The target is a bacterial chorismate mutase.

Target sequence: MTEENPLLALRDKISALDEKLLALLAERRGLAVEVGKAKLASHRPVRDIDRERDLLERLMTIGKRHNLDAHYITRLFQLIIEDSVLTSKPCCSSI

Starting antibody Fv: VH: QVQLLESGAELARPGASVKLSCKASGYTFTEFSIQWVRQRPGQGLEWIGAINPYDGDTRYSQKFKGKATLTADTSSSTASMQLSSLASEDSAVYYCARIYFEYDYWGQGTSVTVSS VL: DIQMTQSPSSLSASLGGKVTITCKANQDIFVMLAWYQHKPGKGPRLLIYYASRLQSGISSRFSGSGSGRDYSFSISNLEPEDAATYYCLQYFKRSLTFGGGTKLEIK

Structure prediction before any mutation:
């Protein structure tokens, strides 16, 4: 038997977590679509940087509790928030 | 391309009011707050306040409460700042700006001179 | 309110040299910090956002670092055009705060 067994077990756990991460991101993206529909119905702007700033403040506080680096959180959520803005726009409307 | 076009220089007497304007173009005006910043001669940059053009929500630096009043007109994509009860200490260059990480753009500034 | 303490208030340096400017916040601002260059007669120009990210079109001679409360900004290989006043800005809160500024002179 090899020491590779502990490494393989850890890699399997990481892969399982990665699947859960992608599922949560997909769920979040679906909610962004629903937010976009609600904004259109209420004539709200697609993007609201004041709300985005409030969200980032909350996320930084949460990330600190989990010992996550602020540079990491800002890079991660910049990507997530920009994707959410794109998916909430009433572009490419079905005819 | 983003532009923030500020109104022209103002000369005012003590006790008067002036209204500075900032016309935005090249982006969706209601998506970004407009920030107002001043610089008195020989001094640093001071944040005055901000307005969300969509709902008119405002924030002011404590120093400028009662001095500055921020408004926005979405039909003309114009943010405005009224400065009231002018004193010589209000003589400065006033900037409007869009400040949000890489989404950054500043007007050239409006000079306000208060003299008796 | 968040307070930003910028140091030094002024400095003088030689062409080709390197300078470092610091900003300290009175609380954690979670890298929500920008560095600006300001020259008379012009609007401020953004150099660095998120404490360390270079704005598009800005020379890599400019750099930023830091986290928590403590932030640094550096200019390497100084050029005559670098003579300006430099400011940090926190935007972790909606009520923004500038540092006091650093006037850089090139000798």
């Amino acid at each position: 038997m090899t020491e590779e067994n502990p490494l393989l077990a850890l890699r399997d756990k990481i892969s399982a977590l990665d699947e859960k991460l992608l599922a949560l991101l997909a769920e979040r993206r679906g909610l962004a679509v629903e937010v976009g529909k609600a904004k259109l119905a209420s004539h709200r702007p697609v993007r609201d940087i004041d709300r985005e700033r409030d969200l980032l403040e909350r996320l930084m506080t949460i990330g600190k509790r989990h010992n996550l680096d602020a540079h990491y959180i800002t890079r991660l959520f910049q990507l997530i928030i920009e994707d959410s803005v794109l998916t909430s726009k009433p572009c490419c409307s079905s005819i | 391309q983003v532009q923030l076009l500020e109104s022209g220089a103002e000369l005012a007497r003590p006790g008067a009011s002036v209204k500075l304007s900032c016309k935005a173009s090249g982006y969706t005006f209601t998506e970004f707050s407009i920030q107002w910043v001043r610089q008195r001669p020989g001094q640093g940059l001071e944040w005055i306040g901000a307005i969300n053009p969509y709902d008119g929500d405002t924030r002011y630096s404590q120093k400028f409460k009662g001095k500055a009043t921020l408004t926005a007109d979405t039909s003309s994509s114009t943010a405005s700042m009224q400065l009231s009860s002018l004193a010589s200490e209000d003589s400065a260059v006033y900037y409007c700006a869009r400040i949000y990480f890489e989404y950054d753009y500043w007007g050239q500034g409006t000079s306000v001179t208060v003299s008796s | 309110d968040i307070q930003m303490t910028q140091s030094p208030s002024s400095l003088s340096a030689s062409l080709g040299g390197k300078v470092t400017i610091t900003c300290k916040a009175n609380q954690d601002i979670f890298v929500m910090l920008a560095w600006y260059q300001h020259k008379p007669g012009k609007g401020p120009r953004l150099l660095i956002y998120y404490a360390s990210r270079l704005q598009s079109g800005i020379s890599s001679r400019f750099s930023g670092s830091g986290s928590g409360r403590d932030y640094s900004f550096s200019i390497s290989n100084l050029e005559p055009e670098d003579a300006a006043t430099y400011y940090c800005l926190q935007y972790f809160k909606r009520s923004l705060t500038f540092g006091g500024g650093t006037k850089l002179e090139i000798k």

All structures and binding effects here are computed estimates that only experiments could confirm.

What happens when the starting design takes H:N52D and L:Y91T? (H: and L: mark the antibody's heavy and light chains, unprefixed residues are the target's, and each chain is numbered sequentially.)

Result: Predicted affinity decreases. In CDR-H2, H:N52 hydrogen-bonds to D50, whereas aspartate puts a negative charge beside D48 and D50. That repulsion may outweigh the backbone hydrogen bond that L:T91, in CDR-L3, gains with R53. The starting design remains the running best.

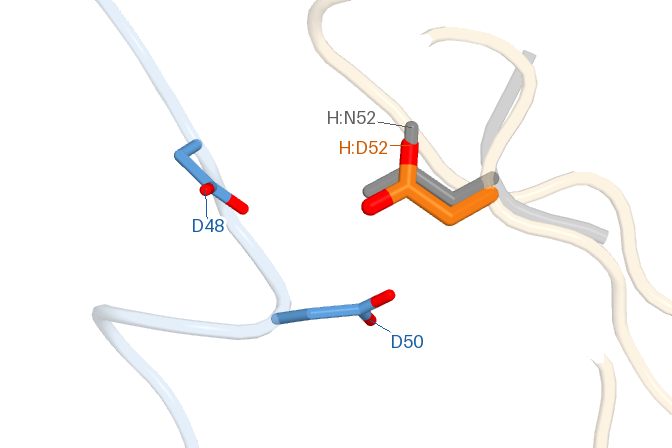
H:N52D near D48 and D50, with the old side chain in gray, the new one in orange and target residues in blue. The close-ups each come from a single predicted structure, whose polar contacts are dashed; only those that persist from model to model count as bonds in the text.

How does a candidate with H:F32W and L:S52D fare?

Result: Predicted affinity increases, and both substitutions are kept. In CDR-H1, tryptophan retains phenylalanine's contact with I49 and also reaches R47. In CDR-L2, serine only grazes H71, while aspartate rests against it, hydrogen-bonds to it and forms a salt bridge with R75. Either change could explain the gain.

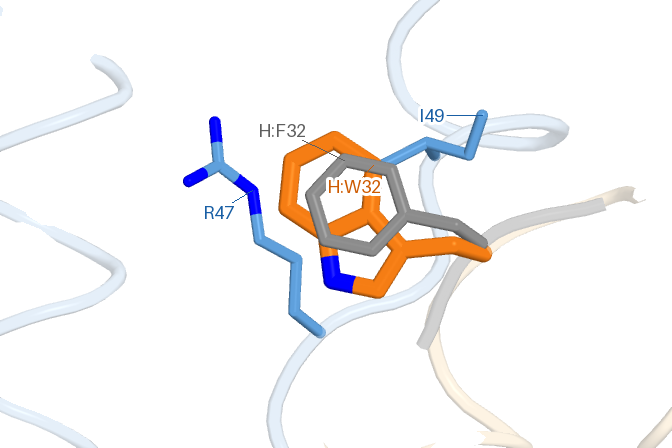
H:F32W beside R47 and I49.

What does L:Y91E do on its own?

Result: It increases predicted affinity and joins the running best. Tyrosine hardly meets the target's R53, but glutamate makes a backbone hydrogen bond and a salt bridge with it. The backbone bond to R53 from L:F92 gives way to one from H:I99. Pairing the arginine with an opposite charge is the likely benefit.

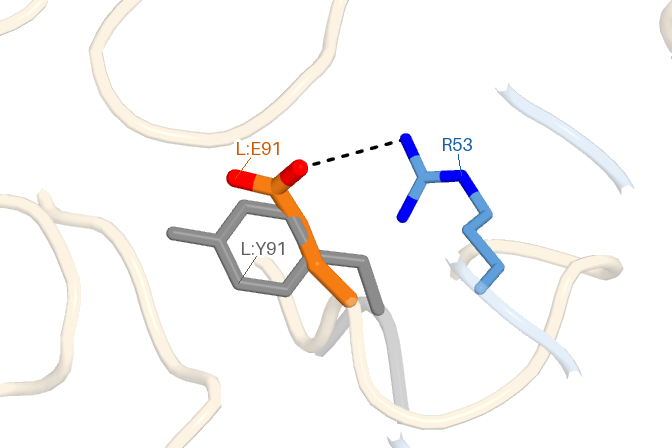
L:Y91E next to the target's R53.

What comes of combining H:Q35I, H:I99F and H:Y103V?

Result: Predicted affinity decreases sharply, so all three are dropped. In CDR-H3, H:F99 leans on R53 in place of a backbone hydrogen bond, and H:V103 loses tyrosine's hydrogen bond and packing with E82. In CDR-H1, H:I35 gives up a faint touch on R53, while H:E31 loses its bonds to the target backbone. The lost polar contacts probably matter, though no single substitution can be blamed.

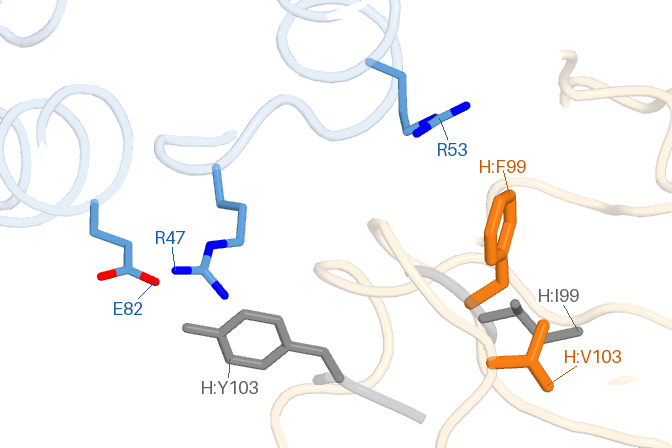
H:I99F and H:Y103V with R47, R53 and E82.

What about L:Y50N in CDR-L2?

Result: Predicted affinity is essentially unchanged, and the running best keeps its tyrosine. That ring lies against T74, whereas asparagine hydrogen-bonds to Q78. Meanwhile, H:E102 and L:R53 lose their bonds to Q78 and H:N52 gains one to D48, so the exchanges may cancel.

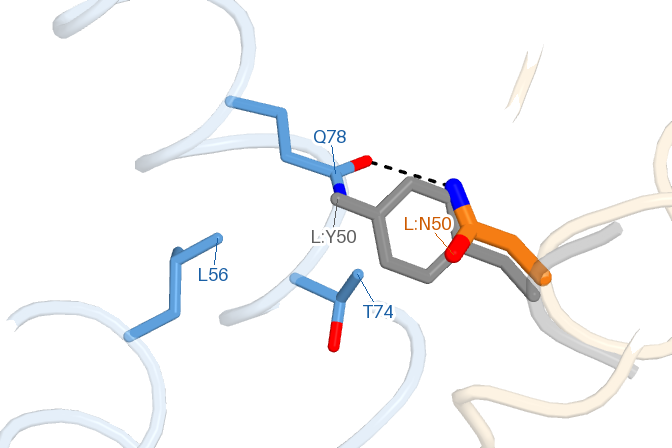
L:Y50N among L56, T74 and Q78.

How do H:N52S, L:F30V and L:Y50R work together?

Result: A large decrease in predicted affinity rules this candidate out. Serine preserves the hydrogen bond to D50, and arginine stays against T74 while bonding to Q78. In CDR-L1, however, valine keeps phenylalanine's contact with M60 but not with K64. The salt bridge from L:D52 to R75 also disappears. Reduced packing and added positive charge near R75 are both plausible costs.

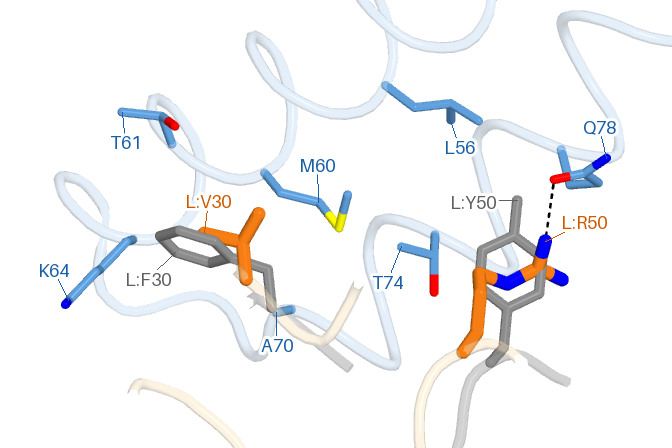
L:Y50R and L:F30V with target residues including M60, K64, T74 and Q78.

What if L:Y50N comes with L:M32F and L:F92Y?

Result: Predicted affinity increases, making this candidate the running best. In CDR-L1, L:F32 covers L56 and M60, as methionine does, and adds E57. L:N50 again trades T74 for Q78, and L:Y92 keeps contact with E57 but leaves M60. Nearby, L:K93 swaps its salt bridge with E57 for a backbone hydrogen bond. Since L:Y50N alone is neutral, the broader packing of L:F32 is a reasonable explanation, but its effect is not isolated.

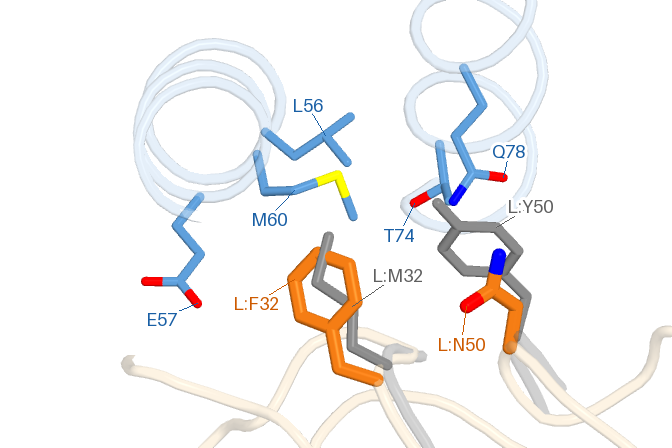
L:M32F and L:Y50N with L56, E57, M60, T74 and Q78.

What does reversing an earlier substitution with H:W32F do?

Result: Predicted affinity holds steady, and tryptophan stays. In this setting, either ring reaches both R47 and I49. This suggests that L:S52D supplies most of the gain seen when it arrives with H:F32W.

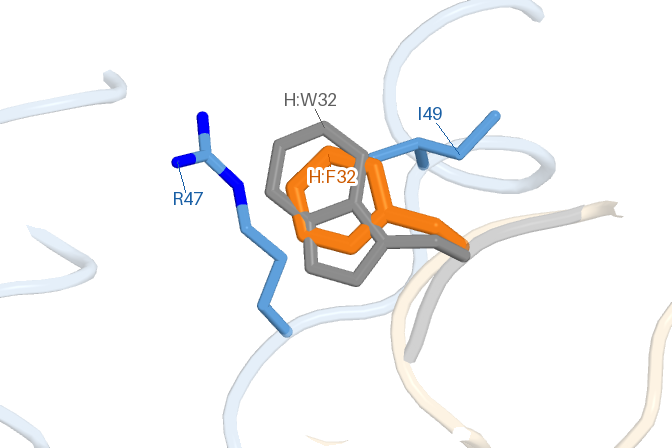
H:W32F beside R47 and I49.

How does the charge reversal L:R53D play out in CDR-L2?

Result: There is no clear change in predicted affinity, so it is not adopted. The antibody's arginine sits against the similarly charged R75, and aspartate turns that encounter into a salt bridge. The contacts do not explain why this brings no gain.

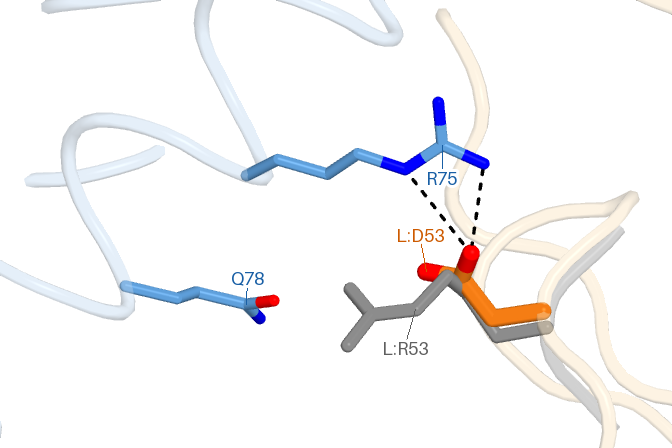
L:R53D near R75 and Q78.

What is the effect of H:T30I in CDR-H1?

Result: Predicted affinity stays level, and threonine is retained. Both side chains rest on P45, and the more hydrophobic isoleucine finds no new partner.

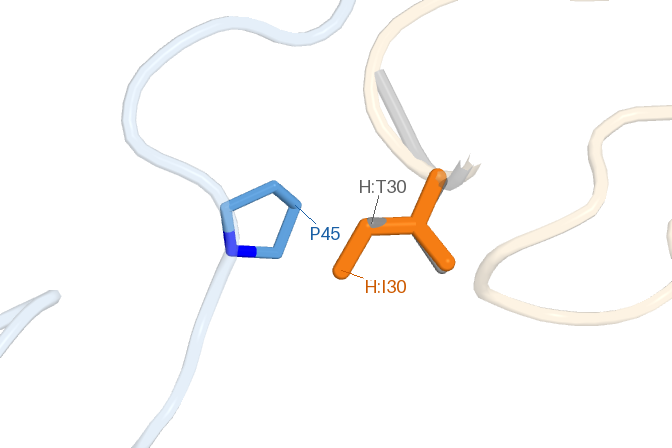
H:T30I alongside P45.

What happens with H:Y100W in CDR-H3?

Result: The substitution decreases predicted affinity and is set aside. Tryptophan keeps tyrosine's contacts with I49, E52 and R53 and adds L56, but loses the hydrogen bond to E52. The salt bridge between L:E91 and R53 goes too. These polar interactions seem to be worth more than the extra packing.

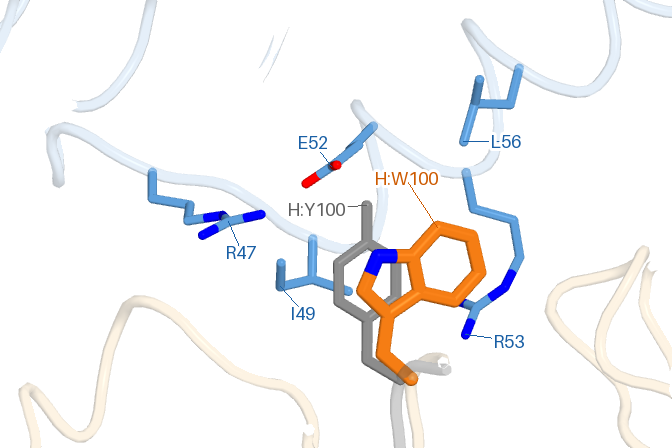
H:Y100W among R47, I49, E52, R53 and L56.

How does L:R53E compare with the running best?

Result: Predicted affinity is about the same, and arginine stays. Glutamate removes the like-charge pairing but only brushes R75 and Q78. With arginine, aspartate and glutamate faring alike, charge at this position appears to count for little.

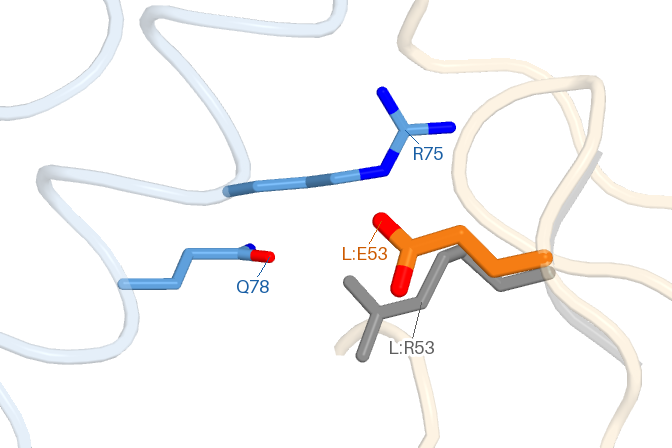
L:R53E near R75 and Q78.

What follows from H:E31I, H:S33Y and L:R94L?

Result: Predicted affinity decreases steeply, and the candidate is discarded. It cannot be placed reliably on the target, so its contacts are unknown. In the running best, H:E31 hydrogen-bonds to the backbone of R47 and I49, H:S33 bonds to D50, and L:R94 forms salt bridges with D50 and D54. Replacing all three plausibly dismantles this polar network.

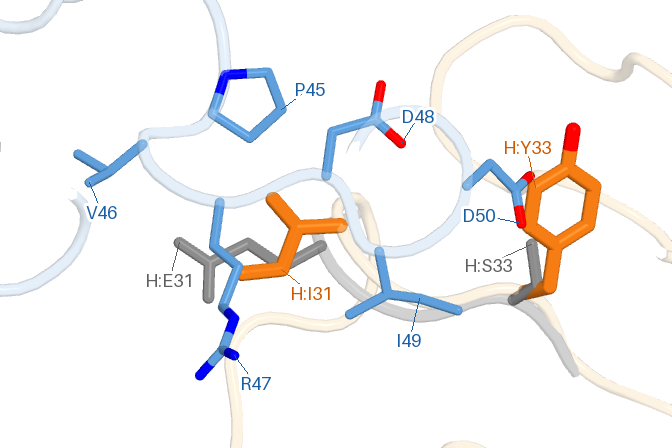
H:E31I and H:S33Y, laid onto the earlier design's pose, with target residues P45 through D50.

Where do H:T30M, H:F101N and L:F32Y lead?

Result: Predicted affinity decreases greatly, and none is kept. H:M30 has only a glancing contact with P45, and H:N101 gives up phenylalanine's packing against L56, merely skimming E52. The antibody shifts on the target, with L:Y32 meeting R53, L56 and T74 rather than L56, E57 and M60. Disturbed hydrophobic packing around L56 may be responsible.

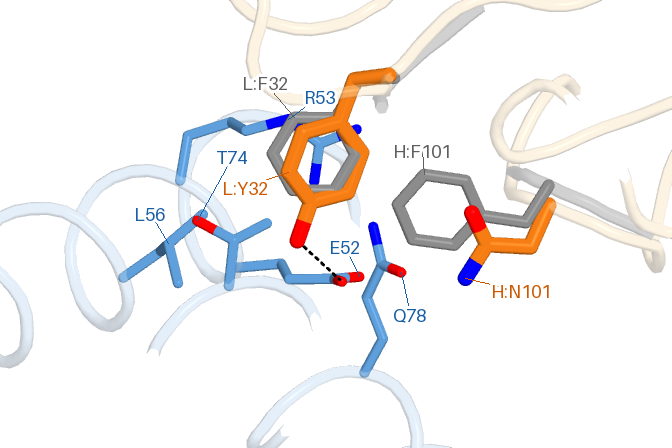
L:F32Y and H:F101N with E52, R53, L56, T74 and Q78, the old binder laid onto the new pose.

What does pairing H:E31D with L:R53W do?

Result: Predicted affinity decreases, leaving the running best as it is. H:D31 still touches R47 but loses glutamate's hydrogen bonds to the backbone of R47 and I49. Tryptophan lies against R75 much as arginine does. Given the tolerance of L:R53 to other substitutions, the shorter acid is the likelier cause, though neither change is tested alone.

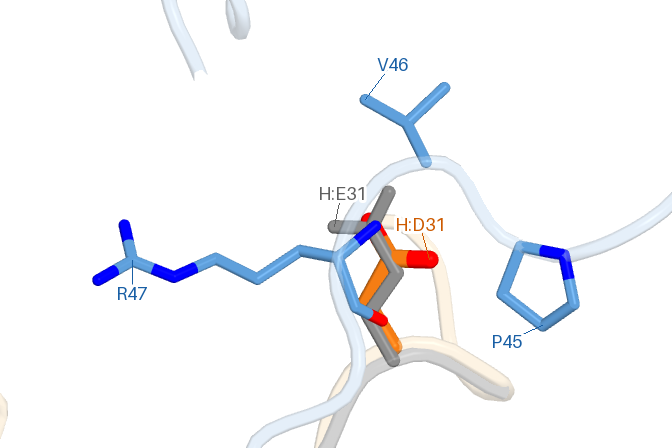
H:E31D beside P45, V46 and R47.

The overall best design carries H:F32W, L:M32F, L:Y50N, L:S52D, L:Y91E and L:F92Y. Its predicted affinity is far higher than the starting design's, and its interface is modelled with confidence.

Final sequence: VH: QVQLLESGAELARPGASVKLSCKASGYTFTEWSIQWVRQRPGQGLEWIGAINPYDGDTRYSQKFKGKATLTADTSSSTASMQLSSLASEDSAVYYCARIYFEYDYWGQGTSVTVSS VL: DIQMTQSPSSLSASLGGKVTITCKANQDIFVFLAWYQHKPGKGPRLLIYNADRLQSGISSRFSGSGSGRDYSFSISNLEPEDAATYYCLQEYKRSLTFGGGTKLEIK

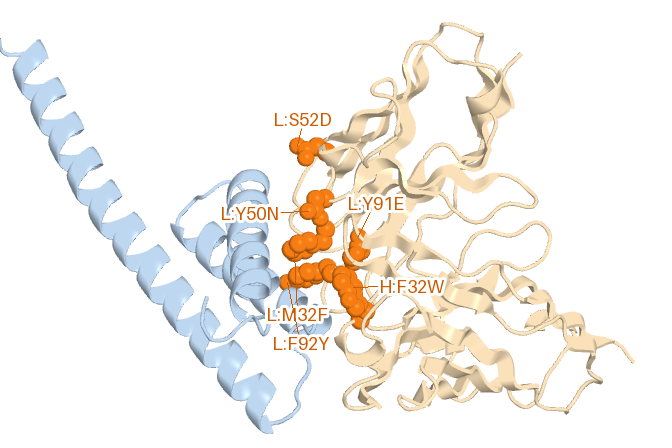
The whole final complex, with the target in pale blue, the binder in pale orange and side chains that differ from the start as orange spheres.

For this target, the predictions favor well-placed charges: an acid at L:E91 for the target's R53, and probably another at L:D52 for H71 and R75. They also favor preserving the polar network along R47 to D54. That means glutamate at H:E31, small neutral hydrogen-bonding side chains at H:S33 and H:N52, tyrosine at H:Y100 and a positive charge at L:R94. Around L56 and M60, the preferred design uses the nonpolar rings of H:F101, L:F30 and L:F32, while H:Y103 bonds to E82. Several of these preferences rest on combined substitutions and remain inferences.

The predictions argue against an acid beside D48 and D50, extra bulk at H:Y100, and trading polar contacts for hydrophobic ones. They show little to gain from the single substitutions tried at H:T30, H:W32 and L:R53, even when one creates a salt bridge.